The target is a bacterial translation elongation factor-like protein: MFSEGVRSDQVVGEITHFFPRIQVVVVKMLKGSMRMGDRVRIKGKTTDFTQPVRSMQIESVDVKVVRKGQIIGLKVEQEARVGDKVYKLP

The starting binder is a nanobody, numbered sequentially along its chain: QVQLVESGGGLVQPGGRLRLSCAASGFTSGNIVMQWYRQSPGTERELVAAIHIGLAITDYGDSVKGRFTISRDNAKTTVYLEMNSLKPEDTATYYCSAEVDRKEYWGRGTQVTVSS

The two are predicted to dock like this:
């Protein structure tokens, strides 16, 4: 039987900018990877929500997988702030 | 050190157009957002347009969407603001800014005056 615990060390990225009208954040990938369809938690001082990864872009091209060291545009469902962390959920 | 130099401001009639330029130097990061803000006397600064230099992602304030276009040159060292269908309410000092890894830098501003 598997335990459904919260994995506290799942930070994959940090938000460095938010474009509010188009609802896109700029994410600097810090470790690991993030894929289309993954569930992510975006969390900071005033921010806490989860969503699936439905749209990611690098240099205006849609991408399916992103990894440590990349800077990406990620479509978000709610407002986020600079400094918020992106967590990959199981 | 980052330096931002705006140019292209001036006096123009209503319905006219202007192109602002912001020449940027001294940054080495690809994670840069360049922005145009404007401010009239007695008002708060207002975001006009933004572009992520590397990602080419753009965004606009509601009051200028459809009339203004932000873009960058191929060398990614200059950002432009094409302003069309100008109105008297577009009169302001326009400031270029850069956000580089959570630090902000500002130009000195260029004046745009829309008047008959």
């Amino acid at each position: 039987m598997f335990s459904e615990g919260v994995r506290s060390d799942q930070v994959v990225g940090e938000i460095t900018h938010f474009f509010p009208r188009i609802q896109v954040v700029v994410v600097k990938m810090l470790k690991g990877s993030m894929r289309m369809g993954d569930r992510v938690r975006i969390k900071g001082k005033t921010t806490d929500f989860t969503q699936p990864v439905r749209s990611m872009q690098i240099e205006s091209v849609d991408v399916k997988v992103v990894r440590k060291g990349q800077i990406i545009g990620l479509k978000v469902e709610q407002e986020a702030r600079v400094g918020d962390k992106v967590y990959k959920l199981p | 050190q980052v330096q931002l130099v705006e140019s292209g401001g001036g006096l123009v009639q209503p319905g006219g157009r202007l192109r602002l330029s912001c020449a940027a130097s001294g940054f080495t990061s690809g994670n840069i957002v360049m922005q145009w803000y404007r401010q009239s006397p007695g008002t708060e600064r207002e975001l006009v347009a933004a572009i992520h230099i590397g990602l080419a992602i753009t965004d606009y304030g509601d009051s200028v969407k459809g009339r203004f276009t932000i873009s960058r040159d191929n060398a990614k060292t200059t950002v432009y603001l094409e302003m069309n269908s100008l109105k008297p309410e577009d009169t302001a000092t326009y400031y270029c800014s850069a956000e580089v890894d959570r630090k902000e830098y500002w130009g000195r501003g260029t004046q745009v005056t829309v008047s008959s």

All structures and effects on binding here are computed predictions, and none has been tested by experiment.

Trial 1. Is the nanobody variant G54D/L55W/D101S a predicted improvement over the starting sequence?

Result: No, it's a large step backward. At the start, the binder's L55, in the CDR2 loop, nestles against a hydrophobic patch formed by target V26, I58, I71 and I72. Binder G54 only grazes target E59, and D101 has no steady partner. The variant cannot be placed reliably on the target. Tryptophan may be too bulky for the patch, or the new aspartate may repel target E59, but this trial cannot separate the swaps.

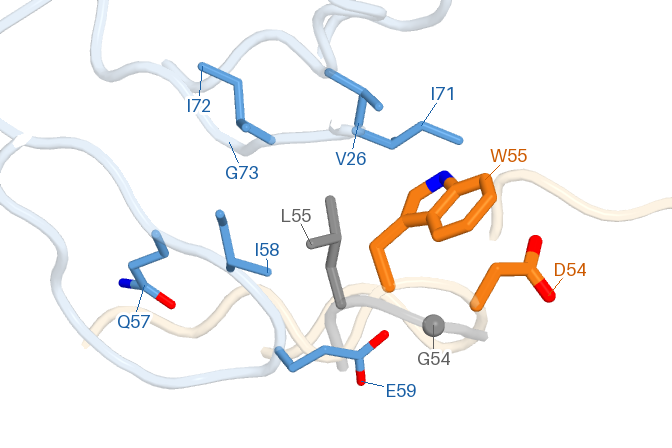
Binder swaps L55W and G54D near target V26, I58, E59 and I71, with old side chains in gray, new ones in orange and target residues in blue. Each close-up shows one of several predicted models, with close polar atoms joined by dashes; only those that persist from model to model count as bonds in the text.

Trial 2. In which direction does I57L push predicted binding?

Result: Nowhere; it stays about where it was. The binder's isoleucine rests on target F19, and leucine also reaches target I22 and V24. Meanwhile, binder A50 loses touch with target F19, and binder D59 with target I22, so the changes may cancel. The parent sequence, meaning the best design so far, remains the starting one.

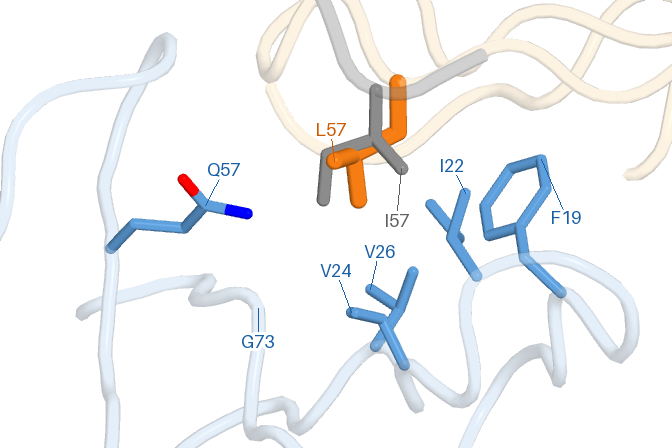
I57L beside target F19, I22 and V24.

Trial 3. Gain, loss or no change in modeled binding from D101E?

Result: Essentially no change. Neither acidic side chain holds a steady target contact from this CDR3 position, which probably explains why the extra length matters little. Binder R102 slips away from target V82 at no evident cost. The swap is not kept.

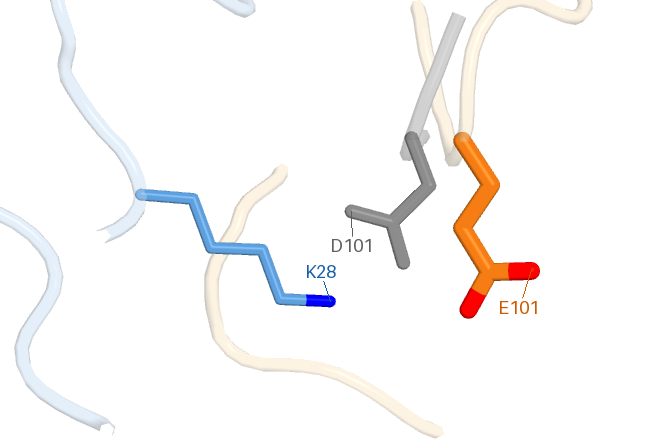
D101E shown with target K28.

Trial 4. How does the L55Y variant stack up against the parent sequence on predicted binding?

Result: Far behind it. Besides lying against the hydrophobic patch, binder L55 forms a backbone-to-backbone hydrogen bond with target S60. With tyrosine there, no dependable binding arrangement emerges. Because this swap stands alone, it suggests that a rigid ring with a polar tip suits the patch much less well than compact, branched leucine.

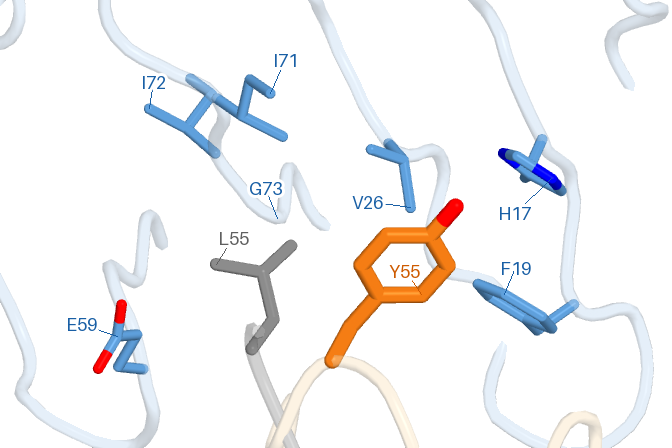
L55Y among target V26, E59, I71 and I72.

Trial 5. What happens to modeled binding if we go with D59W?

Result: It gets much weaker. The binder's D59 lies against target F19, R21 and I22 and hydrogen-bonds to the backbone of R21. Tryptophan retains only the I22 contact, and the nanobody settles into a different orientation. A small hydrogen-bond acceptor seems to fit this target loop in a way the large ring cannot.

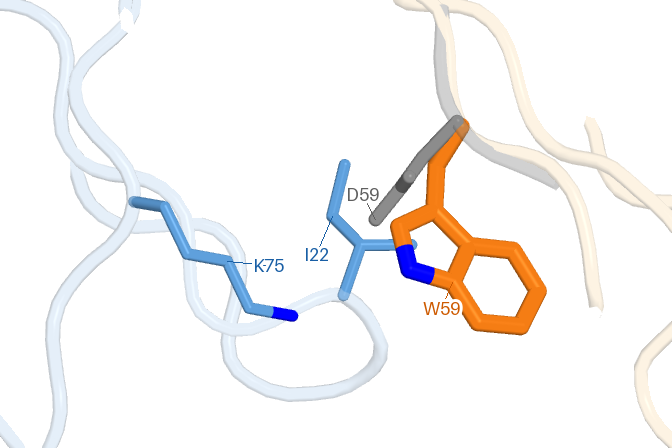
D59W near target I22 and K75, with the old binder laid onto the new pose.

Trial 6. Is L55F/T58E/R102Q expected to bind the target better than the parent sequence?

Result: No, it's a long step backward. Binder F55 still covers the hydrophobic patch and also meets target E59, while position 58 brushes target I22 as before. At binder position 102, a salt bridge with target E14 becomes a hydrogen bond, and binder D101 gains a salt bridge with target K28. These contacts do not explain so large a drop.

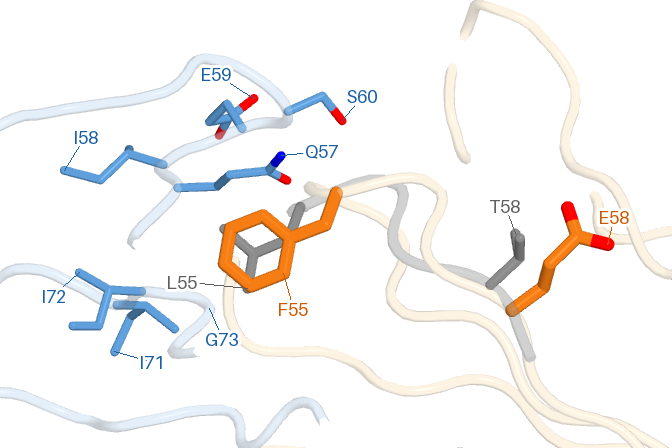
L55F and T58E, with target I58, E59, S60, I71 and I72.

Trial 7. In which direction does H52F push modeled binding?

Result: Sharply downward. The binder's H52, in CDR2, sits against target F19 and V26. Phenylalanine might seem a natural match for these nonpolar neighbors, yet the variant has no convincing placement on the target. Histidine's smaller ring or its polar nitrogens may be important here.

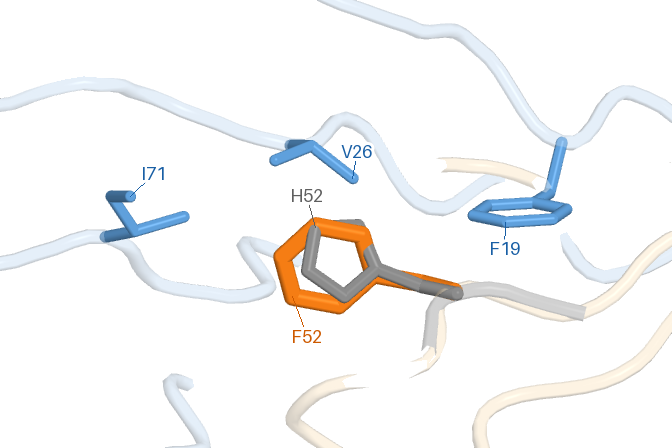
H52F near target F19, V26 and I71, with the variant laid onto the earlier design's pose.

Trial 8. Gain, loss or no change in predicted binding from N31Q?

Result: Loss. In CDR1, binder N31 hydrogen-bonds to target T16 and leans on target I71. Glutamine keeps both interactions and adds packing against T16, while binder R72 picks up a salt bridge with target E59. The contacts offer no clear reason for the decline, a reminder that more contact need not mean a better design.

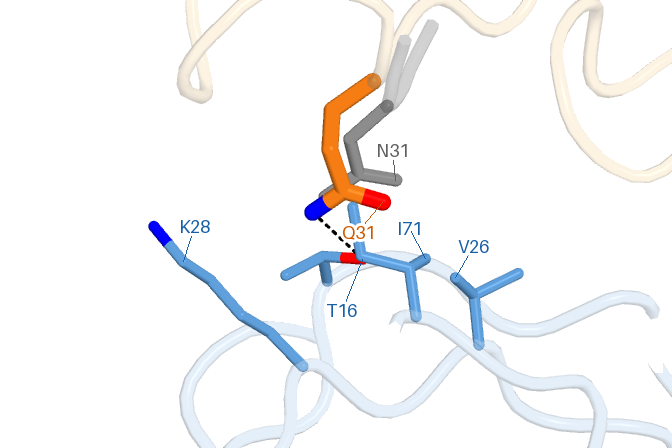
N31Q beside target T16 and I71.

Trial 9. How does L55F/E99L/R102I stack up against the parent sequence on modeled binding?

Result: Far behind it. In the parent sequence, binder E99 hydrogen-bonds to target H17, and binder R102 forms a salt bridge with target E14. Leucine and isoleucine side chains can do neither, and position 55 again puts a ring where leucine fits. The variant's binding mode is uncertain, and any of the swaps could contribute.

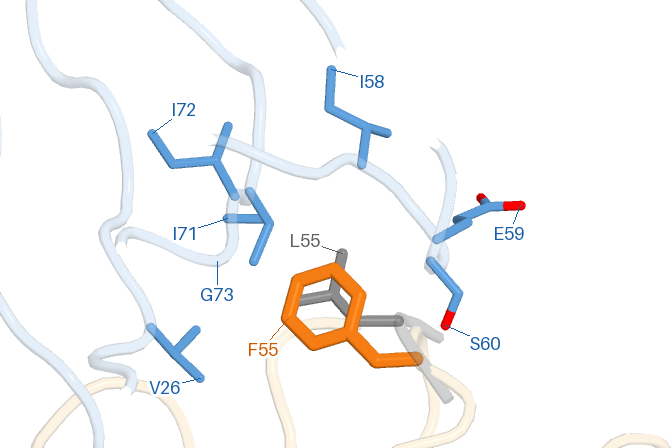
L55F with target V26, I58, I71 and I72.

Trial 10. What happens to predicted binding if we go with V33A?

Result: It improves. Valine at this CDR1 position touches target H17 and F19. Alanine gives up F19 but stays against H17 and adds a hydrogen bond to it through its own backbone. Binder N31 gains a hydrogen bond to that histidine and binder H52 now packs against it, although binder E99 loses its side-chain bond there. The backbone of binder L55 now pairs with that of target E59. The smaller side chain plausibly lets the loops settle closer around target H17. This variant becomes the parent sequence.

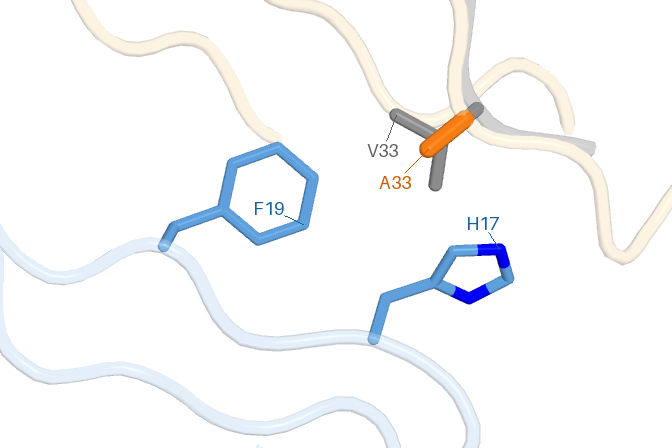
V33A next to target H17 and F19.

Trial 11. Is A50P/G54V/R102N a predicted improvement over the new parent sequence?

Result: No, it's a major step backward. Before the swaps, binder A50 rests on target F19, while binder G54 and R102 only skim the target. Afterward, no trustworthy complex emerges. Introducing proline and replacing glycine both restrict the backbone, so CDR2 may be distorted, though no single swap can be blamed.

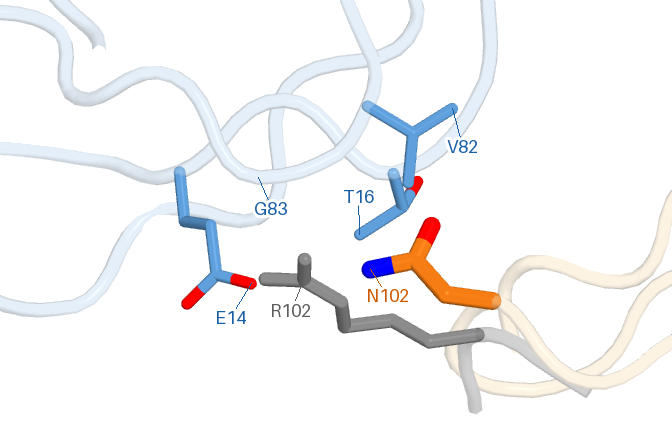
R102N near target E14, V82 and G83, with the variant laid onto the earlier design's pose.

Trial 12. In which direction does A33T/L55W/R102Q push expected binding?

Result: Steeply downward. The parent sequence holds A33 against target H17 and L55 against the hydrophobic patch, whereas the variant cannot be positioned with confidence. Threonine restores a valine-like branch at position 33, and tryptophan adds bulk at 55. Crowding at either is plausible, but neither is separated from R102Q.

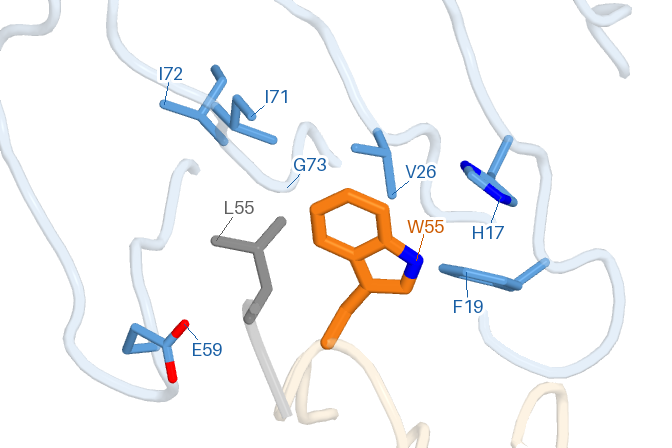
L55W among target F19, V26, I71 and I72.

Trial 13. Gain, loss or no change in computed binding from I32V/D59Y/R102N?

Result: A large loss. Binder I32 and R102 make only glancing contact in the parent sequence, while D59 hydrogen-bonds to the backbone of target R21. The variant has no reliable placement. Together with D59W, this hints that a large aromatic residue is unwelcome at 59, although the other swaps may share responsibility.

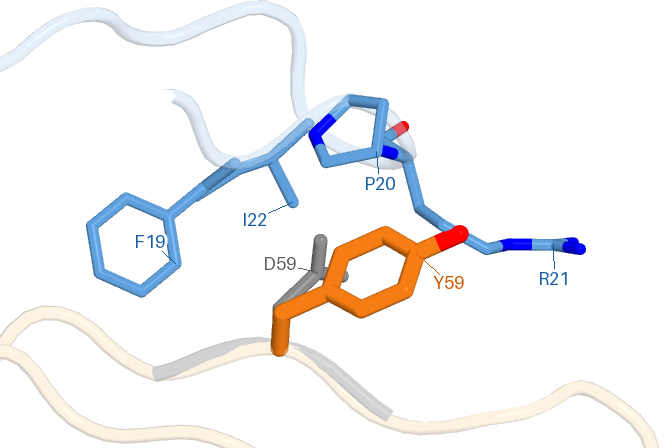
D59Y near target F19, P20, R21 and I22, with the variant laid onto the earlier design's pose.

Trial 14. How does the I51Y variant stack up against the parent sequence on predicted binding?

Result: Behind it. Either residue only grazes target F19, but with tyrosine the backbone hydrogen bond between binder L55 and target E59 disappears. The effect may be indirect, with the larger side chain nudging CDR2 out of position.

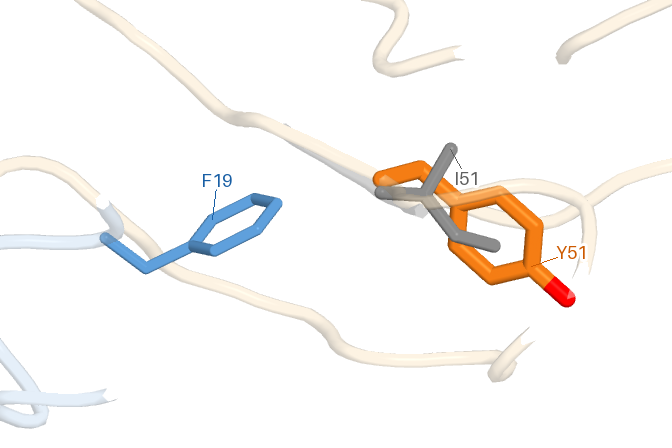
I51Y shown with target F19.

Trial 15. What happens to modeled binding if we go with L55T?

Result: It gets far weaker. Leucine's close fit against target V26, I58, I71 and I72 dwindles to faint contact, and the backbone bond to target E59 is gone. Threonine is probably too short and polar to cover the patch. Considered alongside the aromatic swaps, this suggests a narrow preference for leucine's size and shape.

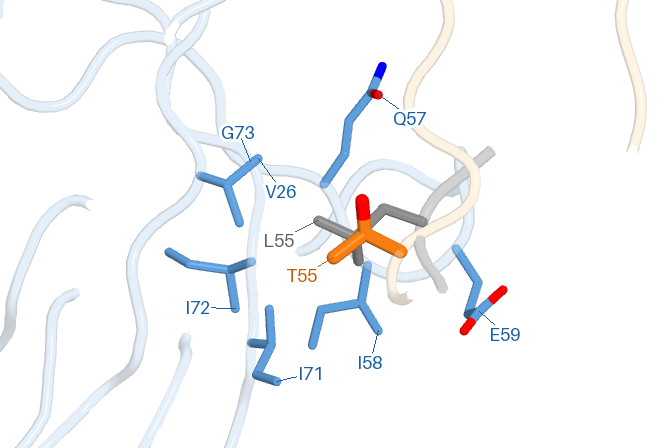
L55T facing target V26, I58, E59, I71 and I72.

Trial 16. Is N31D/E99S/D101E a predicted improvement over the parent sequence?

Result: Yes, an improvement. Binder D31 keeps asparagine's hydrogen bonds to target T16 and H17 and its contact with target I71. It also packs against T16 and bonds to H17 through its own backbone. Binder position 99 gives up its packing and backbone bond with that histidine, and binder A33 loses its backbone bond there too. Binder E101 has no steady partner. Aspartate, a good acceptor of asparagine's length, may suit this polar spot, and D101E alone is neutral in trial 3, but the credit belongs to the set. All three swaps join the parent sequence.

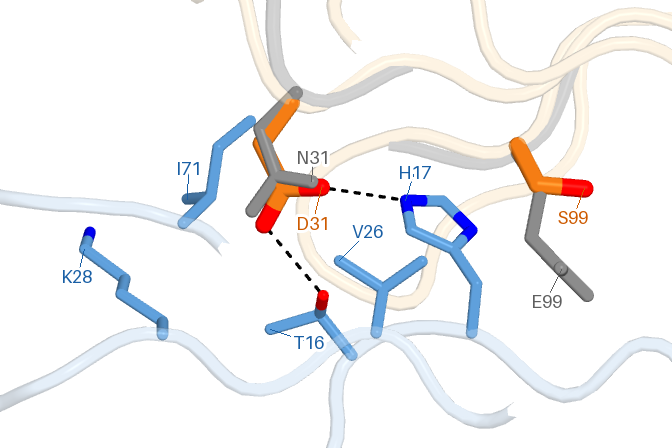
N31D and E99S around target T16, H17, K28 and I71.

Trial 17. In which direction does A33Y/T58F/R102S push predicted binding?

Result: Strongly downward. In the parent sequence, A33 sits against target H17, T58 brushes target I22, and R102 again has its salt bridge with target E14. The variant finds no well-defined seat. Tyrosine may overfill a space where alanine outperforms valine, and serine cannot form the salt bridge, but their separate effects are unknown.

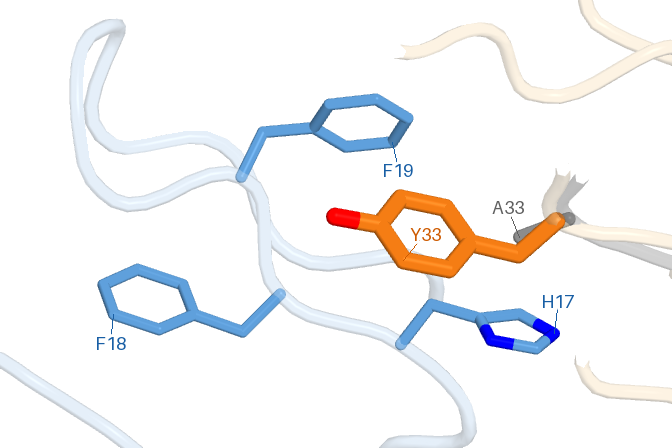
A33Y beside target H17, F18 and F19.

The best design overall carries N31D/V33A/E99S/D101E, has a confidently modeled interface, and is predicted to bind better than the start: QVQLVESGGGLVQPGGRLRLSCAASGFTSGDIAMQWYRQSPGTERELVAAIHIGLAITDYGDSVKGRFTISRDNAKTTVYLEMNSLKPEDTATYYCSASVERKEYWGRGTQVTVSS

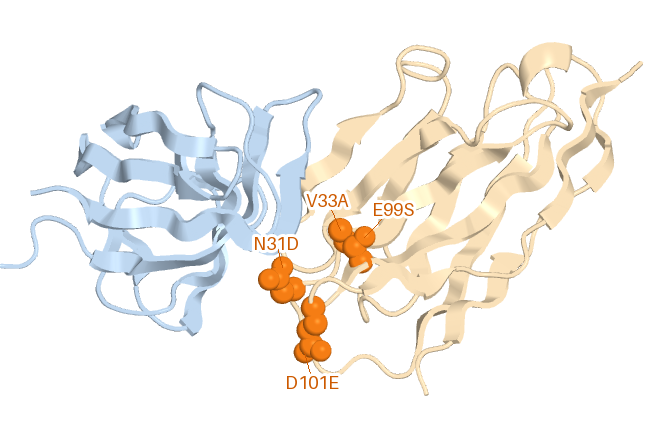
The final complex, with the target in pale blue, the binder in pale orange and side chains that differ from the start as orange spheres.

For this target, the predictions favor a binder whose CDR2 covers the nonpolar surface with modestly sized side chains. That means leucine at 55 against target V26, I58, I71 and I72, histidine at 52 against target H17, F19 and V26, and alanine at 50 with isoleucine or leucine at 57 against target F19. Aspartate at 59 supplies a hydrogen bond to the backbone of target R21.

Around target T16 and H17, they favor a small residue at 33 and a short hydrogen-bonding one at 31, with aspartate there doing best in the company of S99 and E101. Positive side chains complete the modeled interface: binder R102 pairs with target E14, and the binder's framework residues R72 and K76 with target E59, though no trial isolates their value.

The predictions argue against aromatic residues at binder positions 51, 55 and 59, phenylalanine at 52, threonine at 55, glutamine at 31 and added bulk at 33. Even on its hydrophobic surface, this target appears to reward a close fit more than a larger side chain.